# Designing an antibody against an SmtB homolog

## The starting design

The starting design is an antibody Fv modelled against a bacterial homolog of the transcriptional repressor SmtB. Every structure here is predicted, and every verdict on binding is computed from those structures rather than measured.

Target: MIISPELAAKDCCDEQETHPDLLARAIPDLPDEYEAGRLADLFKALADPTRVRIIAALLHTELCVDDLANLLDMSQSAISHQLRLLRNLHLVQFRRSGKHAFYRLVDDHVRDLFQRSREHLDC

Starting design: VH: QVQLQQPGAELVKPGASVKLSCKASGYTFTDSIMNWVKQRPGQGLEWIGNIIPSLGIAHYNEKFKNKATLTVDTSSSTAYMQLSSLTSDDSAVYYCANDLTGVYYWGQGTLVTVSA VL: DIVMTQAAPSVPVTPGESVSISCRSSKSIDEEFTDSELYWFLQRPGQSPQLLIYRISDRFSGVPDRFSGSGSGTAFTLRISRVEAEDVGVYYCLQEDGPPLTFGAGTKLELK

Here is the predicted structure of the unmutated complex.
Amino acid sequence: MIISPELAAKDCCDEQETHPDLLARAIPDLPDEYEAGRLADLFKALADPTRVRIIAALLHTELCVDDLANLLDMSQSAISHQLRLLRNLHLVQFRRSGKHAFYRLVDDHVRDLFQRSREHLDC
Amino acid sequence: QVQLQQPGAELVKPGASVKLSCKASGYTFTDSIMNWVKQRPGQGLEWIGNIIPSLGIAHYNEKFKNKATLTVDTSSSTAYMQLSSLTSDDSAVYYCANDLTGVYYWGQGTLVTVSA
Amino acid sequence: DIVMTQAAPSVPVTPGESVSISCRSSKSIDEEFTDSELYWFLQRPGQSPQLLIYRISDRFSGVPDRFSGSGSGTAFTLRISRVEAEDVGVYYCLQEDGPPLTFGAGTKLELK
């Protein structure tokens, strides 16, 4: 059984050449494995509908657990759990005022990421 | 009732690795953050790191980032800490401590002894 | 790292006395827009630590009201009124404001 000429010709590697000028344009923005892992963890933290709704509720105001529970129609315990996770992930912070803890996003970067993502979905 | 079950003791040789377990019961395992704490004999408490079981995301004290690896198995409600390249400095009691919405519950600790 | 300092390594006490245990942070941890999570734990001889106080001043369920926590900024105090024999052990503070989480070195409460 003779192998066809077309199969032998498909072993050519012309399409495997690298492009140094294009690679040079990519390298400045390439994160190392450690940074890539941290970025991946950030996206994993946001990959939950409940956490997305909490972040959306905090875009322009601060709210306590009772406010969030009422707004999102969830139990206080469920909201407290999610806020604890978001705090551990450094996405929210709180201040105490009397018996309430008022939560807000830690900075504008979290807000901007959420809003850029929302804009993308409208494309 | 919240319970964290840890083996009582581990005897290991220098240079080896050990994987410590912490089995949780009495609450929903994925509703908490699991912490690990080191205590050398007669000494104080030192935070190693924590892990979010629902996400598998761990944070480490810089001192331990090349020593400890935190993992979870949500199907068995068990948290694990692997300690690598063991030396006599690693001989200590290791606690798991569950952060359940700001309340800490502690295991009984595992005594790790590193001896030739 | 935030260093937590418990200046007294031990405090001798007679049953019935009141005592205060101090914990100081190297950085203010009870300011506007910071997470102010400060804990107190008791480790009795031969036991694992147990939670006494969270959020600076909130007693955990089952902790007697003779234990109270207070403080702000860099200075925090655990007060024990009418000390009992079962209160002997090592008291640790823990800050959860910034990673890494850090404990104080402990203050041993001893009966005279």

Numbering runs sequentially along each chain, without a standard antibody scheme. Heavy-chain Ile33, Ile52, Leu55 and Ile57 cover a helical patch of the target spanning Lys44, Leu85, Asn88 and Leu89. Heavy-chain Asp99 and light-chain Asp35, Glu37 and Glu96 form salt bridges with target Arg84 or Arg87. The light-chain loop CDR-L1 also reaches the target strand containing Phe94.

## The target's helices and neighboring strand

Problem: In round 1, what does heavy-chain Ile33→Leu do in CDR-H1?

Solution: Computed binding holds about level, so the starting design remains the current lead. Isoleucine rests against target Leu85 and Asn88, while leucine keeps only Asn88. A salt bridge appears elsewhere, between light-chain Asp58 and target Arg96. Either hydrophobic shape seems acceptable.

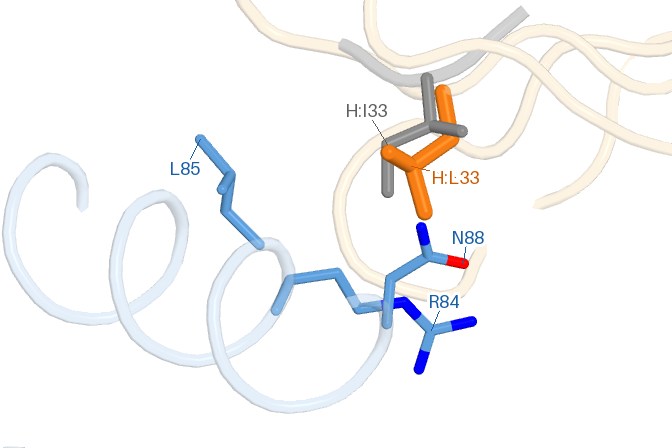
Heavy-chain Ile33→Leu beside target Arg84, Leu85 and Asn88, with the old side chain gray, the new one orange and the target blue. Only one of the repeated predictions is pictured each time, with dashes for its possible hydrogen bonds; a bond that most other predictions lack is treated as absent in the text.

Problem: Round 2 tries light-chain Arg55→Lys in CDR-L2. How does it compare?

Solution: The score is much the same, and the mutation is left behind. Arginine makes a backbone hydrogen bond with target Arg96, whereas lysine, also positive, only grazes that residue. The bond apparently contributes little.

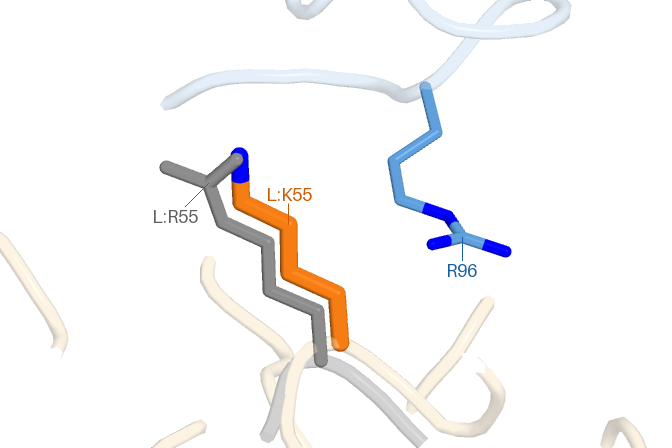
Light-chain Arg55→Lys near target Arg96.

Problem: What follows from light-chain Tyr39→Trp in round 3?

Solution: The complex is predicted to be about as stable, and tyrosine stays. Its hydrogen bond to target Arg84 gives way to tryptophan packing, while light-chain Asp35 loses its hold on target Phe94. Aromatic rings pair well with arginine, which may offset those losses.

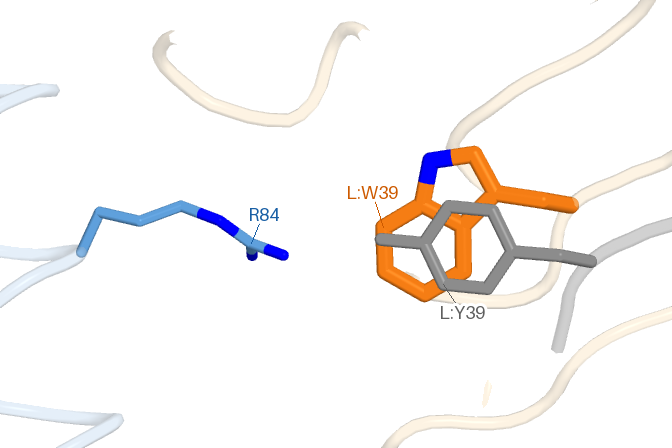
Light-chain Tyr39→Trp beside target Arg84.

Problem: Round 4 makes heavy-chain Leu55→Tyr in CDR-H2. What happens?

Solution: Computed binding goes down sharply, and the mutation is discarded. Leucine lies against target Lys44 and Arg51, with a backbone hydrogen bond to Lys44. The tyrosine variant cannot be placed reliably on the target, so crowding by the larger ring is only a plausible explanation.

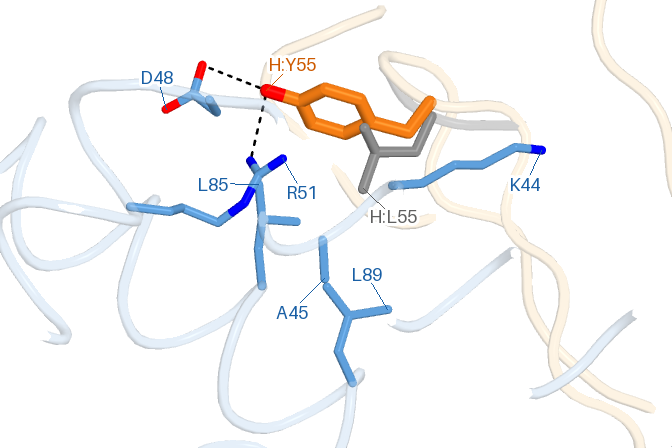
Heavy-chain Leu55→Tyr among target Lys44, Ala45, Asp48, Arg51, Leu85 and Leu89.

Problem: How does heavy-chain Asp31→Asn, in CDR-H1, fare in round 5?

Solution: By the model, it is about as likely to bind, and it is not adopted. Asparagine keeps the backbone hydrogen bond with target His81 and adds packing there, although light-chain Asp35 loses its salt bridge to target Arg87. The charge at heavy-chain position 31 seems dispensable.

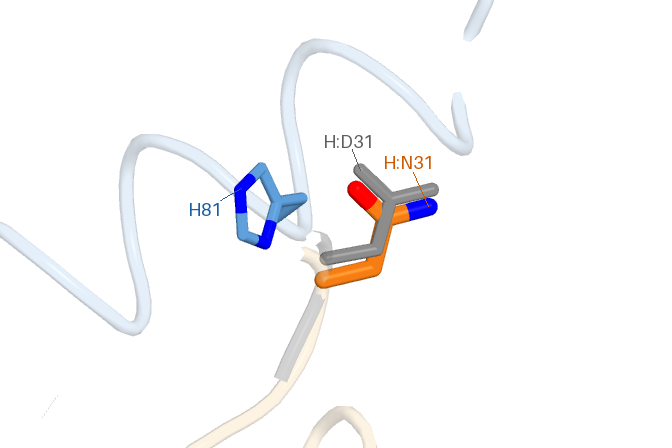
Heavy-chain Asp31→Asn beside target His81.

## The heavy-chain loops and CDR-L1

Problem: Round 6 combines heavy-chain Ala58→Thr and Thr101→Leu with light-chain Phe33→Gln. What results?

Solution: The combination is superior by the score and becomes the current lead. In CDR-H3, threonine touches target His81, and the longer leucine covers Ser80 too. Light-chain Gln33 gives up phenylalanine's backbone hydrogen bond with target Gln93 and only brushes Arg104. Heavy-chain position 58 has no lasting target contact before or after. Broader packing on the helix may help, but no single mutation can be credited.

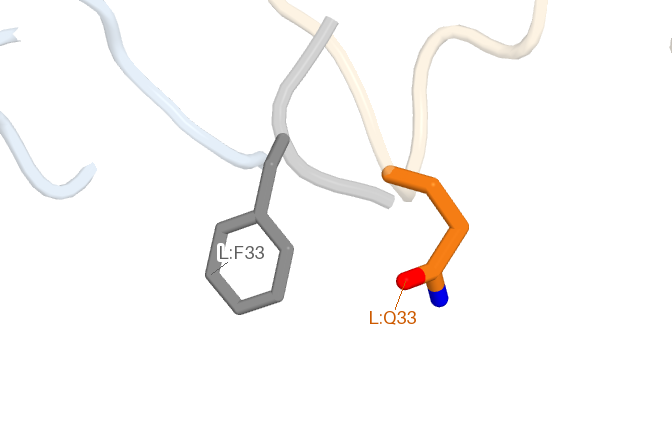
Light-chain Phe33→Gln, with the old binder laid onto the new pose and no target residue close enough to draw.

Problem: What comes of heavy-chain Gly102→Thr with light-chain Ser36→Arg and Glu37→Val in round 7?

Solution: This design is far less likely to bind, by the model, and is dropped. Beforehand, light-chain Glu37 forms a salt bridge with target Arg84, while heavy-chain Gly102 and light-chain Ser36 skim target Arg84 and Arg87, respectively. No dependable arrangement emerges afterward. Removing an acid and adding a base near these arginines could be costly, as could losing glycine's flexibility.

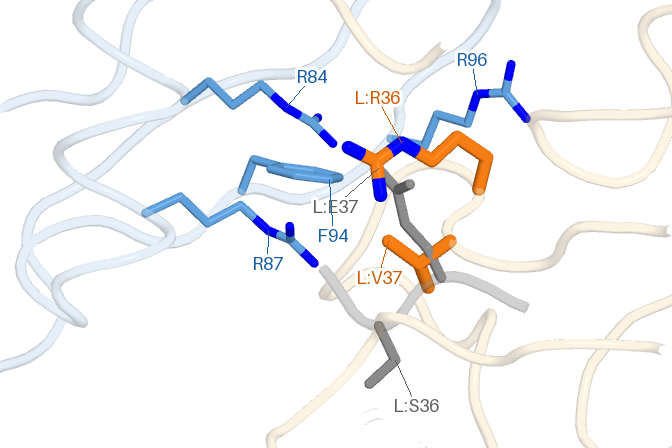
Light-chain Glu37→Val and Ser36→Arg near target Arg84, Arg87, Phe94 and Arg96.

Problem: In round 8, what is the effect of light-chain Thr34→Tyr?

Solution: Computed binding hardly moves, and the current lead stands. Threonine scarcely reaches target Phe94. Tyrosine hydrogen-bonds to target Glu62 and lies against Gln93, Phe94, Arg95 and Arg104. Extra contact with these strands does not necessarily improve the prediction.

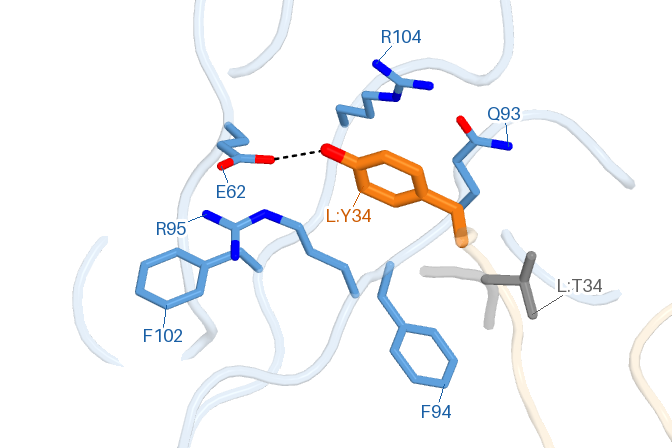
Light-chain Thr34→Tyr beside target Glu62, Gln93, Phe94, Arg95, Phe102 and Arg104.

Problem: Round 9 introduces light-chain Leu38→Arg in CDR-L1. How does the design respond?

Solution: The mutation is predicted to stabilize the complex and joins the current lead. Neither residue contacts the target consistently. Elsewhere, light-chain Asp35 regains a hydrogen bond to the backbone of target Phe94, and light-chain Pro99 gains packing on target Asn88 and a backbone hydrogen bond with His90. The effect may be indirect, through loop positioning, but the contacts do not establish how.

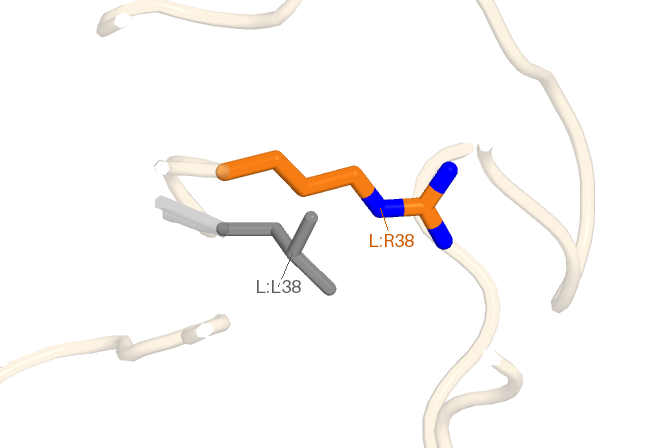
Light-chain Leu38→Arg, with no target residue close enough to draw.

Problem: What do heavy-chain Ser54→Trp and Tyr104→His, together with light-chain Ser36→Arg, do in round 10?

Solution: They are far inferior by the score, and none is kept. The original residues make only glancing contacts: heavy-chain Ser54 with target Leu85, heavy-chain Tyr104 with target Arg84, and light-chain Ser36 with target Arg87 and Phe94. The new complex is too uncertain to interpret. Tryptophan may crowd the helix, and arginine may repel target Arg87. Light-chain Ser36→Arg also appears in round 7, making it a suspect, though it is never tested alone.

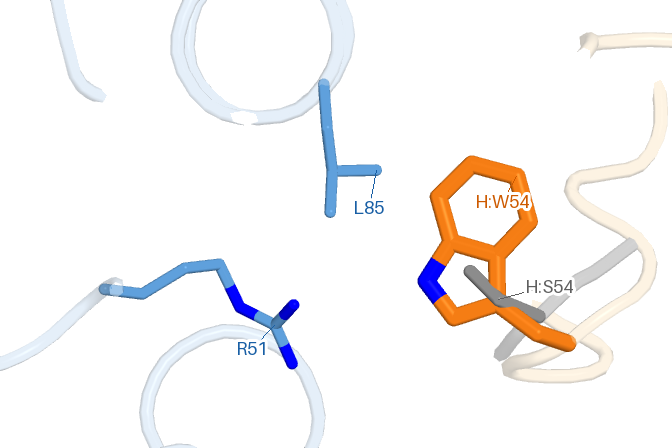
Heavy-chain Ser54→Trp near target Arg51 and Leu85.

## CDR-H3 and target Arg84

Problem: Round 11 tests heavy-chain Asp99→Gln. What changes?

Solution: Computed binding goes down, so aspartate stays. Its salt bridge to target Arg84 dwindles to a faint contact with neutral glutamine. New contacts from light-chain Glu32 to target Arg95 and Arg96 do not make up the difference, suggesting that the charge pairing matters.

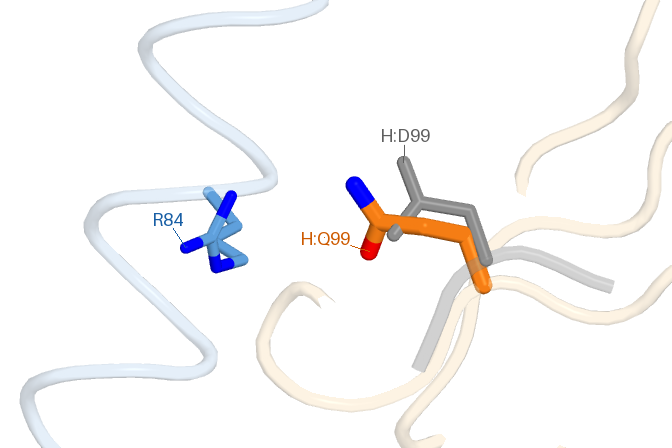
Heavy-chain Asp99→Gln beside target Arg84.

Problem: What about heavy-chain Asp99→Phe in round 12?

Solution: It is predicted to destabilize the complex greatly and is rejected. The ring rests against target Arg84 but cannot form a salt bridge, and heavy-chain Leu55 loses its packing on target Lys44 and Arg51. Both replacements remove the charge, and phenylalanine's bulk may additionally displace the heavy chain.

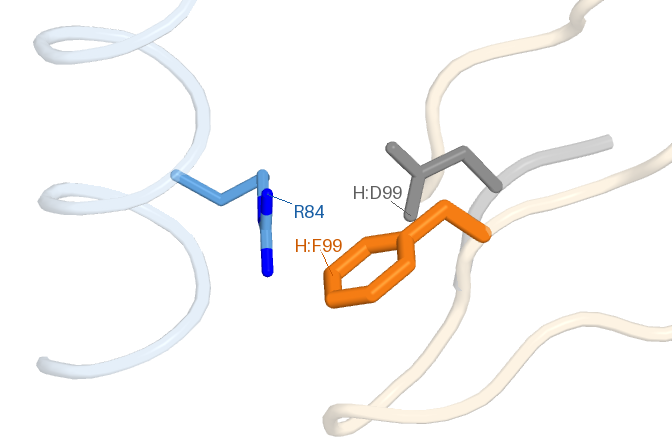
Heavy-chain Asp99→Phe beside target Arg84.

## Around target Phe94 and His81

Problem: Round 13 joins heavy-chain Leu55→Ile to light-chain Gln33→Trp and Asp35→Pro. How do they compare?

Solution: The score shows no real change, and the current lead is retained. Heavy-chain Ile55 meets target Leu85 instead of Lys44 and Arg51. Light-chain Gln33, which by now hydrogen-bonds to target Arg104, gives way to a tryptophan spread across the strands. Light-chain Pro35 loses aspartate's salt bridge to target Arg87 and its contacts with Phe94, but makes a backbone hydrogen bond with Arg87. Gains and losses may cancel.

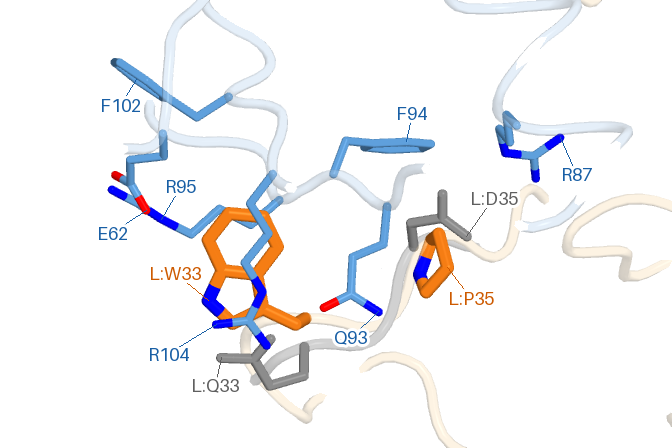
Light-chain Gln33→Trp and Asp35→Pro near target Glu62, Arg87, Gln93, Phe94, Arg95, Phe102 and Arg104.

Problem: In round 14, where does light-chain Thr34→Arg leave the design?

Solution: It is about equally likely to bind, by the model, and threonine stays. Both residues just graze target Phe94, and arginine also brushes Arg95. Together with round 8, this suggests a permissive position.

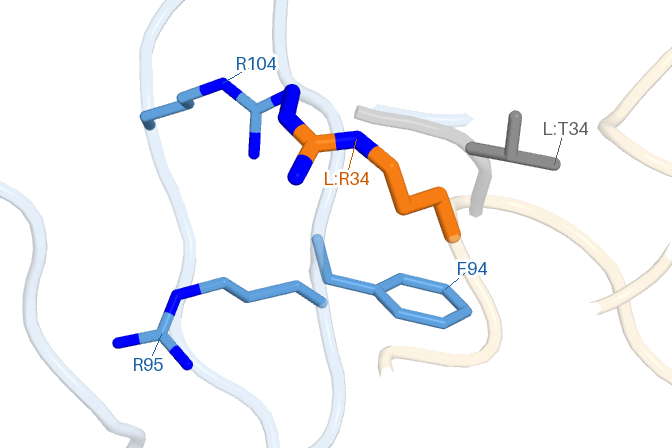
Light-chain Thr34→Arg near target Phe94, Arg95 and Arg104.

Problem: What does heavy-chain Leu101→Phe do in round 15?

Solution: Computed binding goes down, and leucine is kept. Phenylalanine preserves the packing on target Ser80 and His81 and extends to Ser77. However, heavy-chain Asp31 stops packing against target His81, and heavy-chain Leu55 against target Lys44. The larger ring may gain its reach at the expense of the overall fit.

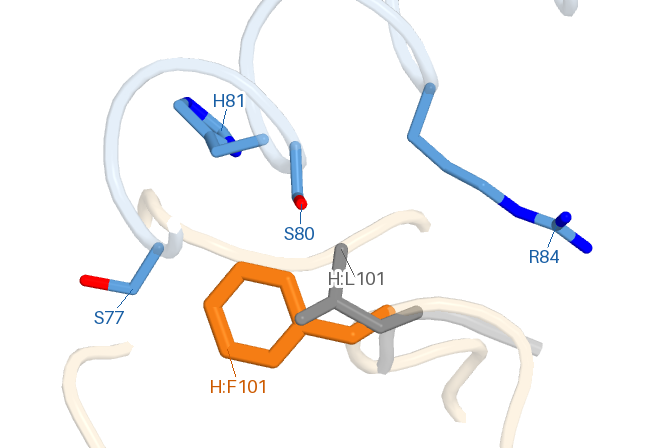
Heavy-chain Leu101→Phe beside target Ser77, Ser80, His81 and Arg84.

## The complete interface

The best design comes from round 9 and carries heavy-chain Ala58→Thr and Thr101→Leu with light-chain Phe33→Gln and Leu38→Arg. It is far superior to the start by the score, although its predicted interface is only moderately confident.

Final design: VH: QVQLQQPGAELVKPGASVKLSCKASGYTFTDSIMNWVKQRPGQGLEWIGNIIPSLGITHYNEKFKNKATLTVDTSSSTAYMQLSSLTSDDSAVYYCANDLLGVYYWGQGTLVTVSA VL: DIVMTQAAPSVPVTPGESVSISCRSSKSIDEEQTDSERYWFLQRPGQSPQLLIYRISDRFSGVPDRFSGSGSGTAFTLRISRVEAEDVGVYYCLQEDGPPLTFGAGTKLELK

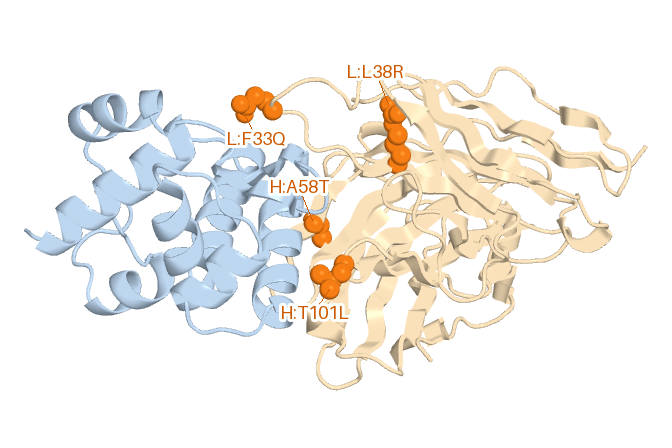
The final complex, with the target pale blue, the binder pale orange and the side chains that differ from the start as orange spheres.

## What this target wants

The predictions favor acidic side chains around target Arg84 and Arg87. Heavy-chain Asp99 has the clearest support, with light-chain Asp35, Glu37 and Glu96 supplying further salt bridges.

They also favor medium-sized aliphatic residues against the target's helices: heavy-chain positions 33, 52, 55 and 57 over the patch around Leu85, Asn88 and Leu89 and its Lys44 edge, and heavy-chain Leu101 against Ser80 and His81. In CDR-L1, arginine is preferred to leucine at position 38 despite making no steady target contact. Light-chain position 34 accepts varied side chains without a predicted gain.

The changes to avoid, by the model, are neutralizing heavy-chain position 99 and placing aromatic rings at heavy-chain positions 55 or 101. More tentatively, the predictions discourage arginine at light-chain position 36, next to target Arg87.